# Designing a minibinder for a Myxococcota methyltransferase domain

The target is a Myxococcota protein containing the DNA-binding domain of a methylated-DNA-[protein]-cysteine S-methyltransferase. Its site combines a helical face with a neighboring loop.

Target sequence, possibly a single domain: MTPLAHEIYRQLLRHIRANKHSITYAELAAAVSKKLPTHQRSTTFHAALGEVTAACRAAELPCLPAIVWSAAAHRPSSGYYSIAHPRARTEKSQLEAWEREHASVVRDTARFPPTL

Starting binder, 70 residues: SDEEIVKEWVDSFKESIELMTDASEETLRRFKDHFLRDAFGIEPNLSPEARKKLAELVEKAFEERVRSMQ

Predicted complex (target, then binder):
């Protein structure tokens, strides 16, 4: 993973280990920006978040980025779904897939290694 | 419109620095410089006037934030 993706993963892991089960794209970008400047409208930020999603999937872990959502849209971005749930093509199936993935992240917090 | 695009970027910058509550002035300045370069790359069709306005409003927001830290 790129350095930005590694920092995103670290921040998300810190978040869930503090028993915080959701974070907005803006909040995550702000936390990462203390070390690596980025922002929620950045294409490289979303690409790096996609790297984390794919890395979790490849490691047979729940997709940790399922805890990230848009406050305005009240859901994850389309980029999340394209990687985590590519076969979920309706709004209903996307919501159901996201809810299951989020629950798995919360349930399986201890399974996430310090680094991927 | 250019005006709406500029407003959206300026609002995003203000939200970002508001969320960076413990950041130093140096960290905020590096973020501002990165933010402007990235915004200009993402919005290649902004007029020169709109680009100037975006930079001016972002700089103003940065300066206001730095003043509030003192």
């Amino acid at each position: 993973m790129t350095p930005l993706a590694h920092e995103i993963y670290r921040q998300l892991l810190r978040h869930i280990r503090a028993n915080k089960h959701s974070i907005t794209y803006a909040e995550l970008a702000a936390a990462v920006s203390k070390k690596l400047p980025t922002h929620q409208r950045s294409t490289t930020f979303h690409a790096a978040l996609g790297e984390v999603t794919a890395a979790c999937r490849a490691a047979e872990l729940p997709c940790l980025p399922a805890i990230v959502w848009s406050a305005a849209a009240h859901r994850p971005s389309s980029g999340y779904y394209s990687i985590a749930h590519p076969r979920a093509r309706t709004e209903k199936s996307q919501l159901e897939a996201w809810e299951r993935e989020h629950a798995s992240v919360v349930r399986d917090t201890a399974r996430f290694p310090p680094t991927l | 419109s250019d005006e709406e695009i500029v407003k959206e970027w300026v609002d995003s910058f203000k939200e970002s620095i508001e969320l960076m509550t413990d950041a130093s002035e140096e960290t905020l300045r590096r973020f501002k410089d990165h933010f402007l370069r990235d915004a200009f790359g993402i919005e290649p069709n902004l007029s020169p006037e709109a680009r100037k306005k975006l930079a001016e409003l972002v700089e103003k927001a940065f300066e206001e934030r730095v003043r509030s830290m003192q």

The target's helical face presents A26, E27, A30, S33 and K34, and its loop runs through P37, T38, H39, Q40, R41 and S42, with T43 and A71 nearby. The binder meets them with two helices and the loop joining them. All structures and outcomes here come from a prediction model, and none has been tested experimentally.

Each round makes swaps in the template, the best binder so far, and is judged against it.

## The target's helical face and the rim of its loop

Round 1 swaps T to Q at position 27 and F to W at position 31, both in binder helix 2. T27 grazes the target's S33 and K34, while F31 rests against its S33 and H39.

Predicted affinity rises, and this becomes the template. Q27 has no lasting target contact, but W31 hydrogen-bonds to the target's S33 and T38 backbone and lies against P37. Elsewhere, binder D38 settles against H39, while binder L19 loses A30 and M20 loses S33. Tryptophan's larger ring and hydrogen-bond donor plausibly suit this partly polar rim, though neither swap is tested alone.

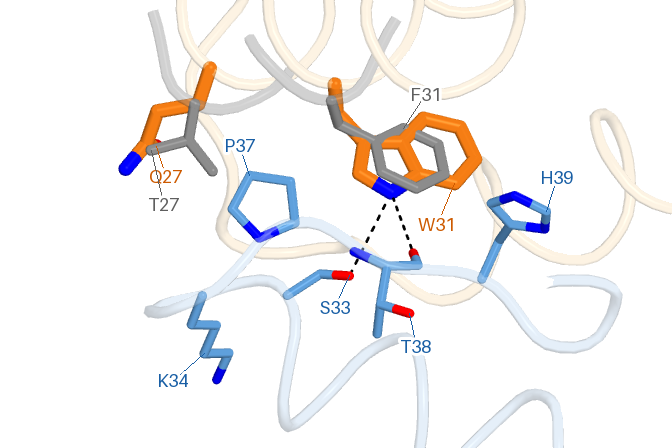
F to W at 31 and T to Q at 27 near target S33, K34 and P37 to H39, with old side chains gray, new ones orange and target residues blue. Each close-up shows one of several predicted models, with close polar atoms joined by dashes; the text goes by what most predictions agree on, which may be fewer bonds.

Round 2 swaps L to A at position 19 and M to F at position 20, where binder helix 1 ends. L19 sits on the target's A26 and E27, and M20 on its A30.

The pair comes out ahead in the prediction and is carried forward. A19 keeps the same partners, F20 covers the target's A30 and S33, and binder S16 gains a hydrogen bond to Q40. In exchange, binder D22 loses a salt bridge to K34, and W31 releases S33 and P37. A flat ring beside a small side chain may fit this shallow face more closely.

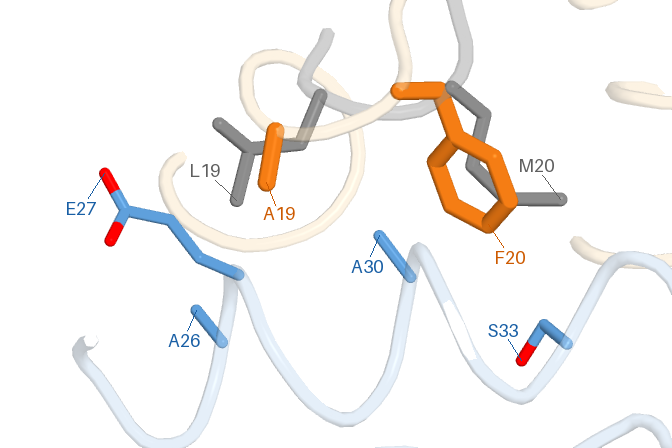
L to A at 19 and M to F at 20, with target A26, E27, A30 and S33.

Round 3 swaps S to D at position 16 and F to W at position 20. These residues supply the new bond to the target's Q40 and the cover over its A30 and S33.

The variant is far less likely to bind, by the model, and has no reliable placement. Aspartate may bring an unwelcome charge, or tryptophan too much bulk.

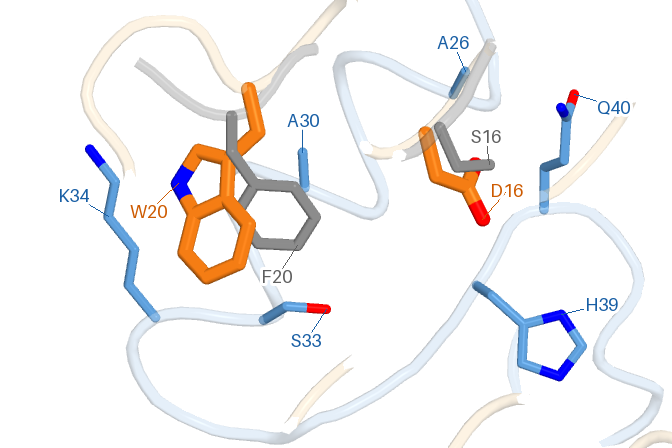
S to D at 16 and F to W at 20, overlaid on the template's pose near target A30, S33 and Q40.

## Around the target's Q40 and R41

Round 4 swaps S to V at position 12 and F to V at position 20. S12, in binder helix 1, hydrogen-bonds to the target's Q40 and lies against R41; F20 covers A30 and S33.

Predicted affinity falls sharply, and the model cannot settle on a complex. Valine lacks both serine's hydroxyl and phenylalanine's reach, so either loss could matter.

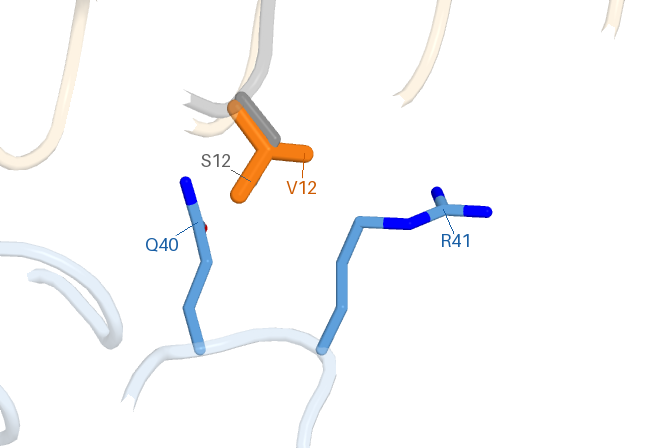
S to V at 12, overlaid on the template's pose beside target Q40 and R41.

Round 5 swaps E to D at positions 8 and 15 of helix 1. E8 forms a salt bridge with the target's R41, and E15 rests on its A26 while hydrogen-bonding to Q40.

The change is computed to be strongly unfavorable. Both aspartates only brush their former partners, and binder S16 loses its bond to Q40. Charge is preserved, so shorter reach is the likely problem at one or both positions.

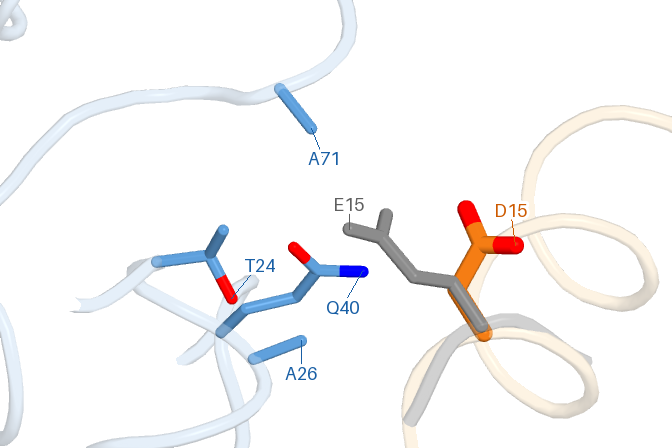
E to D at 15, with target T24, A26, Q40 and A71.

## Both sides of the target's loop

Round 6 swaps E to K at position 8 and F to L at position 35. E8 pairs with the target's R41, and F35, in helix 2, presses against its H39.

This is expected to be a much weaker binder. K8 scarcely meets R41, and binder H34 loses its bond to the P37 backbone. L35 still touches H39, now joined by binder W31, and S12 gains a backbone hydrogen bond with Q40. Repulsion between lysine and arginine, or loss of the aromatic ring, could outweigh those gains.

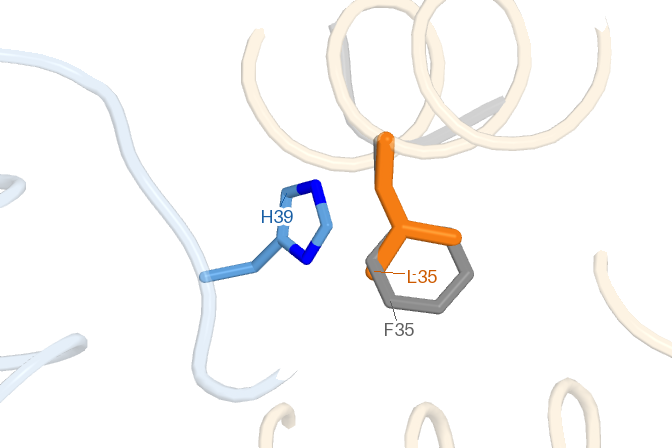
F to L at 35 beside target H39.

Round 7 swaps H to Q at position 34 and I to Y at position 42, both in helix 2. H34 lies against the target's P37 and hydrogen-bonds to its backbone; I42 skims the target's H39 and R41 to T43.

The variant comes out far behind in the prediction, with its position uncertain. Glutamine lacks a ring to lay against proline, and tyrosine may crowd the loop.

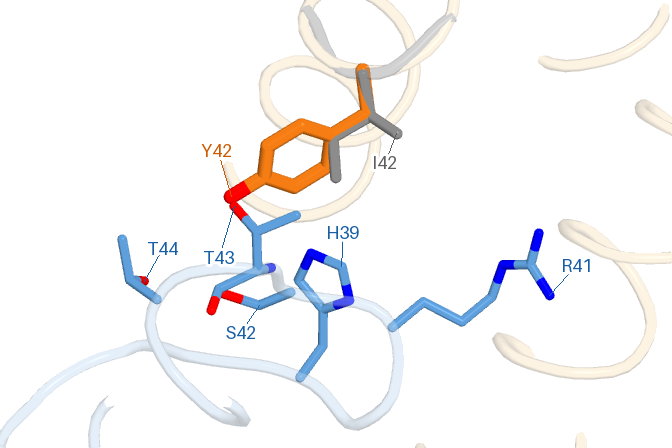
I to Y at 42, overlaid on the template's pose near target H39 and R41 to T44.

Round 8 swaps S to D at position 12 and H to V at position 34. S12 contacts the target's Q40 and R41, while H34 holds its P37.

Predicted affinity drops steeply, and no dependable arrangement emerges. Valine's side chain cannot hydrogen-bond to the loop, and aspartate may fit poorly where serine sits.

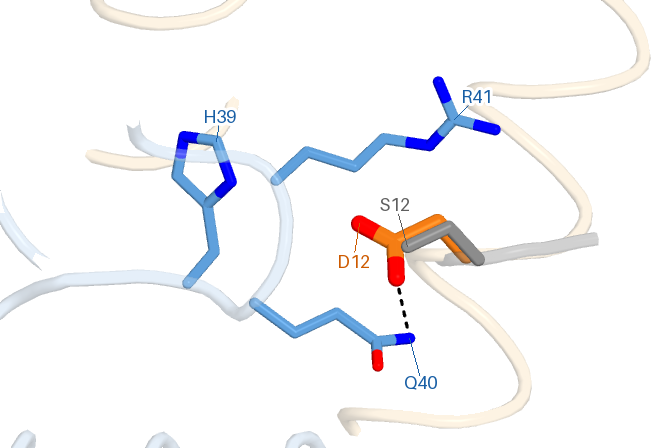
S to D at 12, with target H39, Q40 and R41.

Round 9 swaps W to Y at position 9 and E to I at position 15. W9, in helix 1, leans on the target's H39 and R41, and E15 spans its A26 and Q40.

By the model, binding becomes much less likely, with no clear docking position. Tyrosine offers less ring surface and isoleucine cannot bond to Q40, either of which could loosen helix 1.

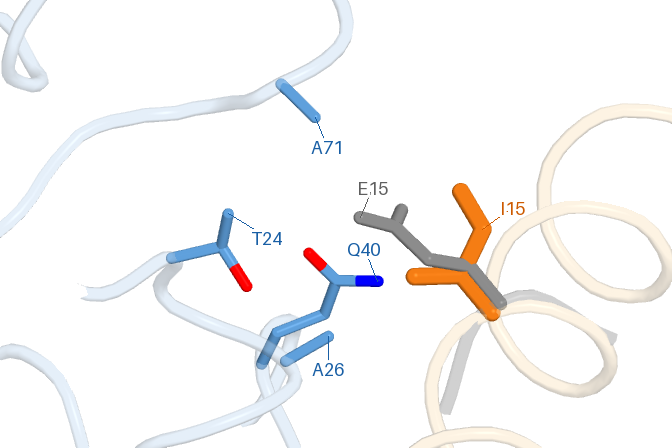
E to I at 15, overlaid on the template's pose with target T24, A26, Q40 and A71.

Round 10 swaps F to R at position 35 and D to N at position 38. Both old side chains lie against the target's H39, and D38 also hydrogen-bonds to it.

These swaps are computed to be highly unfavorable, leaving the complex ill-defined. Together they remove a ring and make this face more positive, which probably suits a loop carrying H39 and R41 poorly.

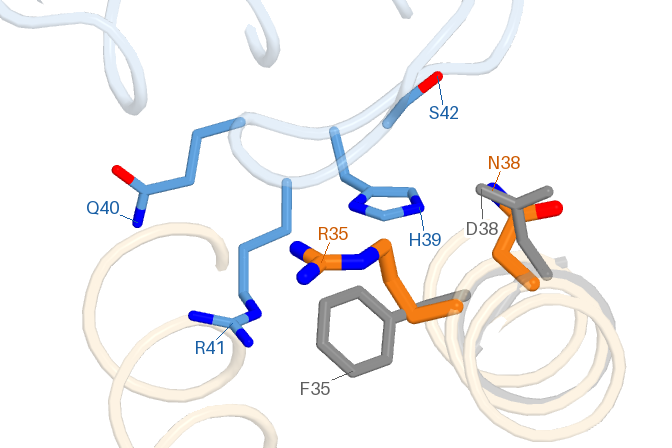
F to R at 35 and D to N at 38, overlaid on the template's pose beside target H39 to S42.

## Binder helix 1 and the connecting loop

Round 11 swaps S to D at position 12 and T to V at position 21. S12 bonds to the target's Q40 and touches R41, whereas T21, in the binder's loop, only grazes K34.

The result is expected to be a far weaker binder. D12 lies against Q40 and R41 and forms a salt bridge with R41, without serine's hydrogen bond; V21 still grazes K34. The contacts do not clearly explain the drop, but a new salt bridge evidently guarantees no predicted gain.

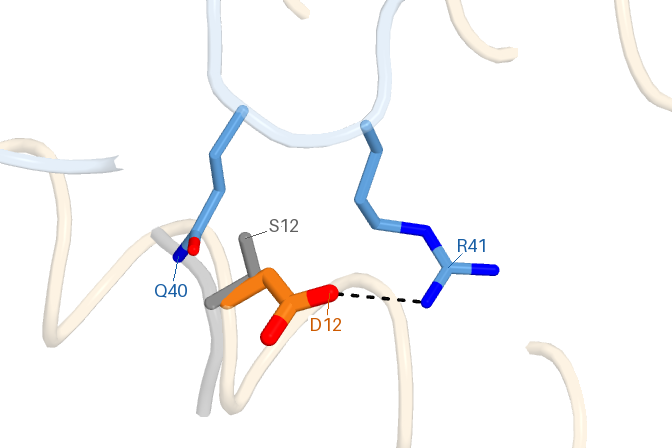
S to D at 12 beside target Q40 and R41.

Round 12 swaps E to Q at position 15 and A to E at position 19. E15 contacts the target's A26 and Q40, and A19 nestles against its A26 and E27.

The design falls well behind in the prediction, without a trustworthy placement. Leucine fits at 19 in earlier designs, so the new negative charge near E27 is a likelier problem than size alone. The swap at 15 may also contribute.

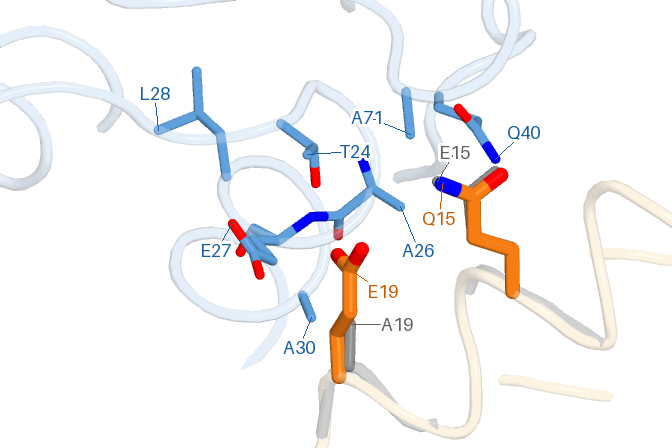
E to Q at 15 and A to E at 19, overlaid on the template's pose near target A26, E27 and Q40.

Round 13 swaps E to Q at position 8 and D to E at position 22. E8 makes the salt bridge to the target's R41, while D22 lightly touches its K34.

Predicted affinity is essentially unchanged, and the template stays. Q8 only brushes R41, E22 remains marginal at K34, and binder S16 loses its bond to Q40. The salt bridge and that bond therefore look dispensable, which shifts suspicion in round 5 toward position 15.

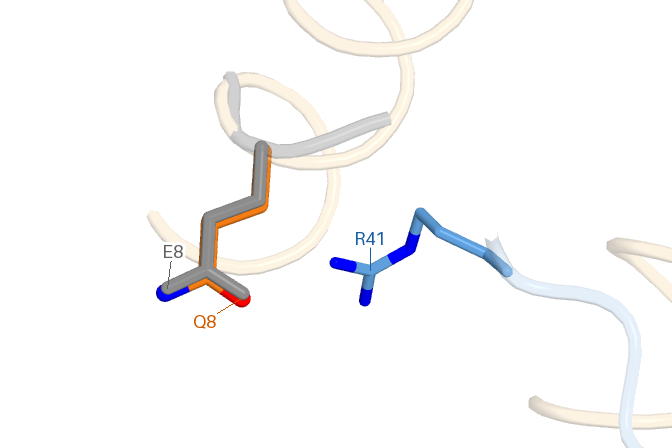
E to Q at 8 beside target R41.

## Contacts across the helical face and loop

Round 14 swaps F to M at position 20 and F to K at position 35. F20 covers the target's A30 and S33, and F35 meets its H39.

The model finds this variant much less likely to bind and cannot place it with confidence. Methionine occupies position 20 in earlier docked designs, so lysine at 35 is the stronger suspect.

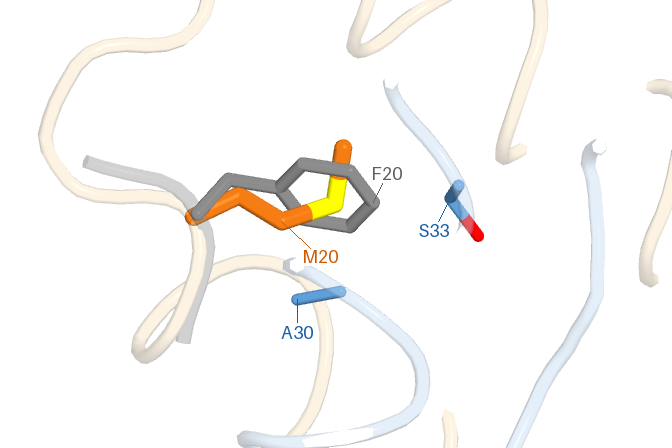
F to M at 20, overlaid on the template's pose with target A30 and S33.

Round 15 swaps S to L at position 12 and F to D at position 35. S12 sits against the target's Q40 and R41, and F35 against its H39.

Predicted affinity falls heavily, with no convincing complex. Leucine may crowd serine's space, while aspartate removes the ring beside H39. Variants with either charge at 35 fare badly, suggesting that its nonpolar surface matters.

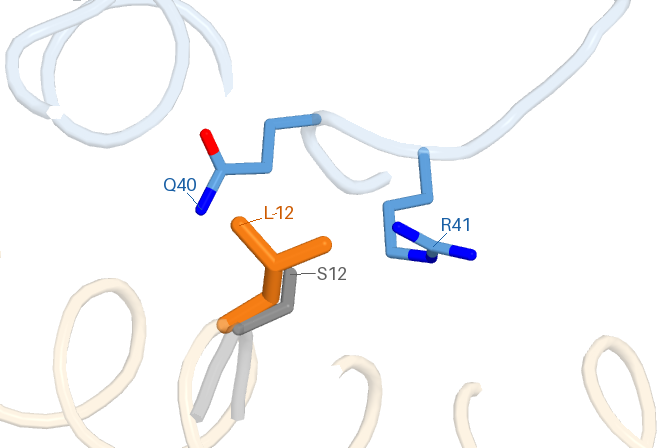
S to L at 12, overlaid on the template's pose beside target Q40 and R41.

Round 16 swaps E to L at position 8 and E to A at position 15, replacing the partners of the target's R41 and of its A26 and Q40, respectively.

The pair is computed to be very unfavorable, and the binder's location is unresolved. Since round 13 tolerates losing the salt bridge, alanine's inability to reach Q40 seems the likelier cause, though leucine may contribute.

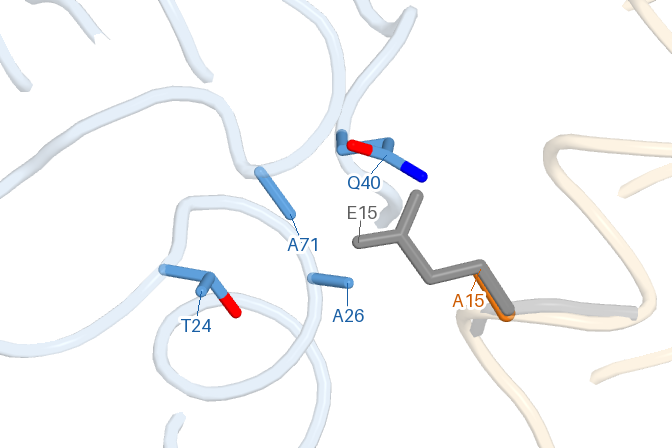
E to A at 15, overlaid on the template's pose with target T24, A26, Q40 and A71.

## What the target wants from a binder

The best design is the round 2 template, carrying A19, F20, Q27 and W31. It has a confidently modelled interface and is expected to be a much stronger binder than the start.

Final sequence: SDEEIVKEWVDSFKESIEAFTDASEEQLRRWKDHFLRDAFGIEPNLSPEARKKLAELVEKAFEERVRSMQ

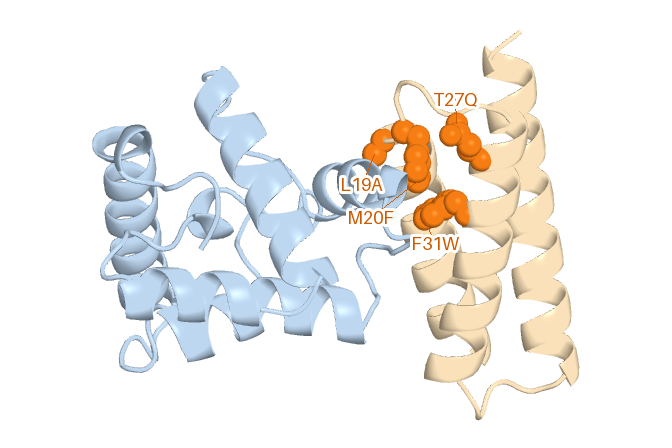
The final complex, with the target pale blue, the binder pale orange and side chains that differ from the start as orange spheres.

Because swaps come in pairs, preferences at single positions remain inferences. The predictions favor rings around the target's loop: binder W9 against H39 and R41, F35 against H39, H34 on P37, and W31 bonding to the T38 backbone. Binder D38 adds a hydrogen bond to H39.

For the target's Q40, they favor a small hydroxyl side chain at binder position 12 and glutamate's reach at 15. On the helical face, they favor alanine at 19 beside phenylalanine at 20. Position 8 appears to accept glutamate or glutamine.

The predictions argue against enlarging S12, shortening E15, giving up the rings at 34 and 35, adding positive charge near the target's R41, or placing negative charge against its E27.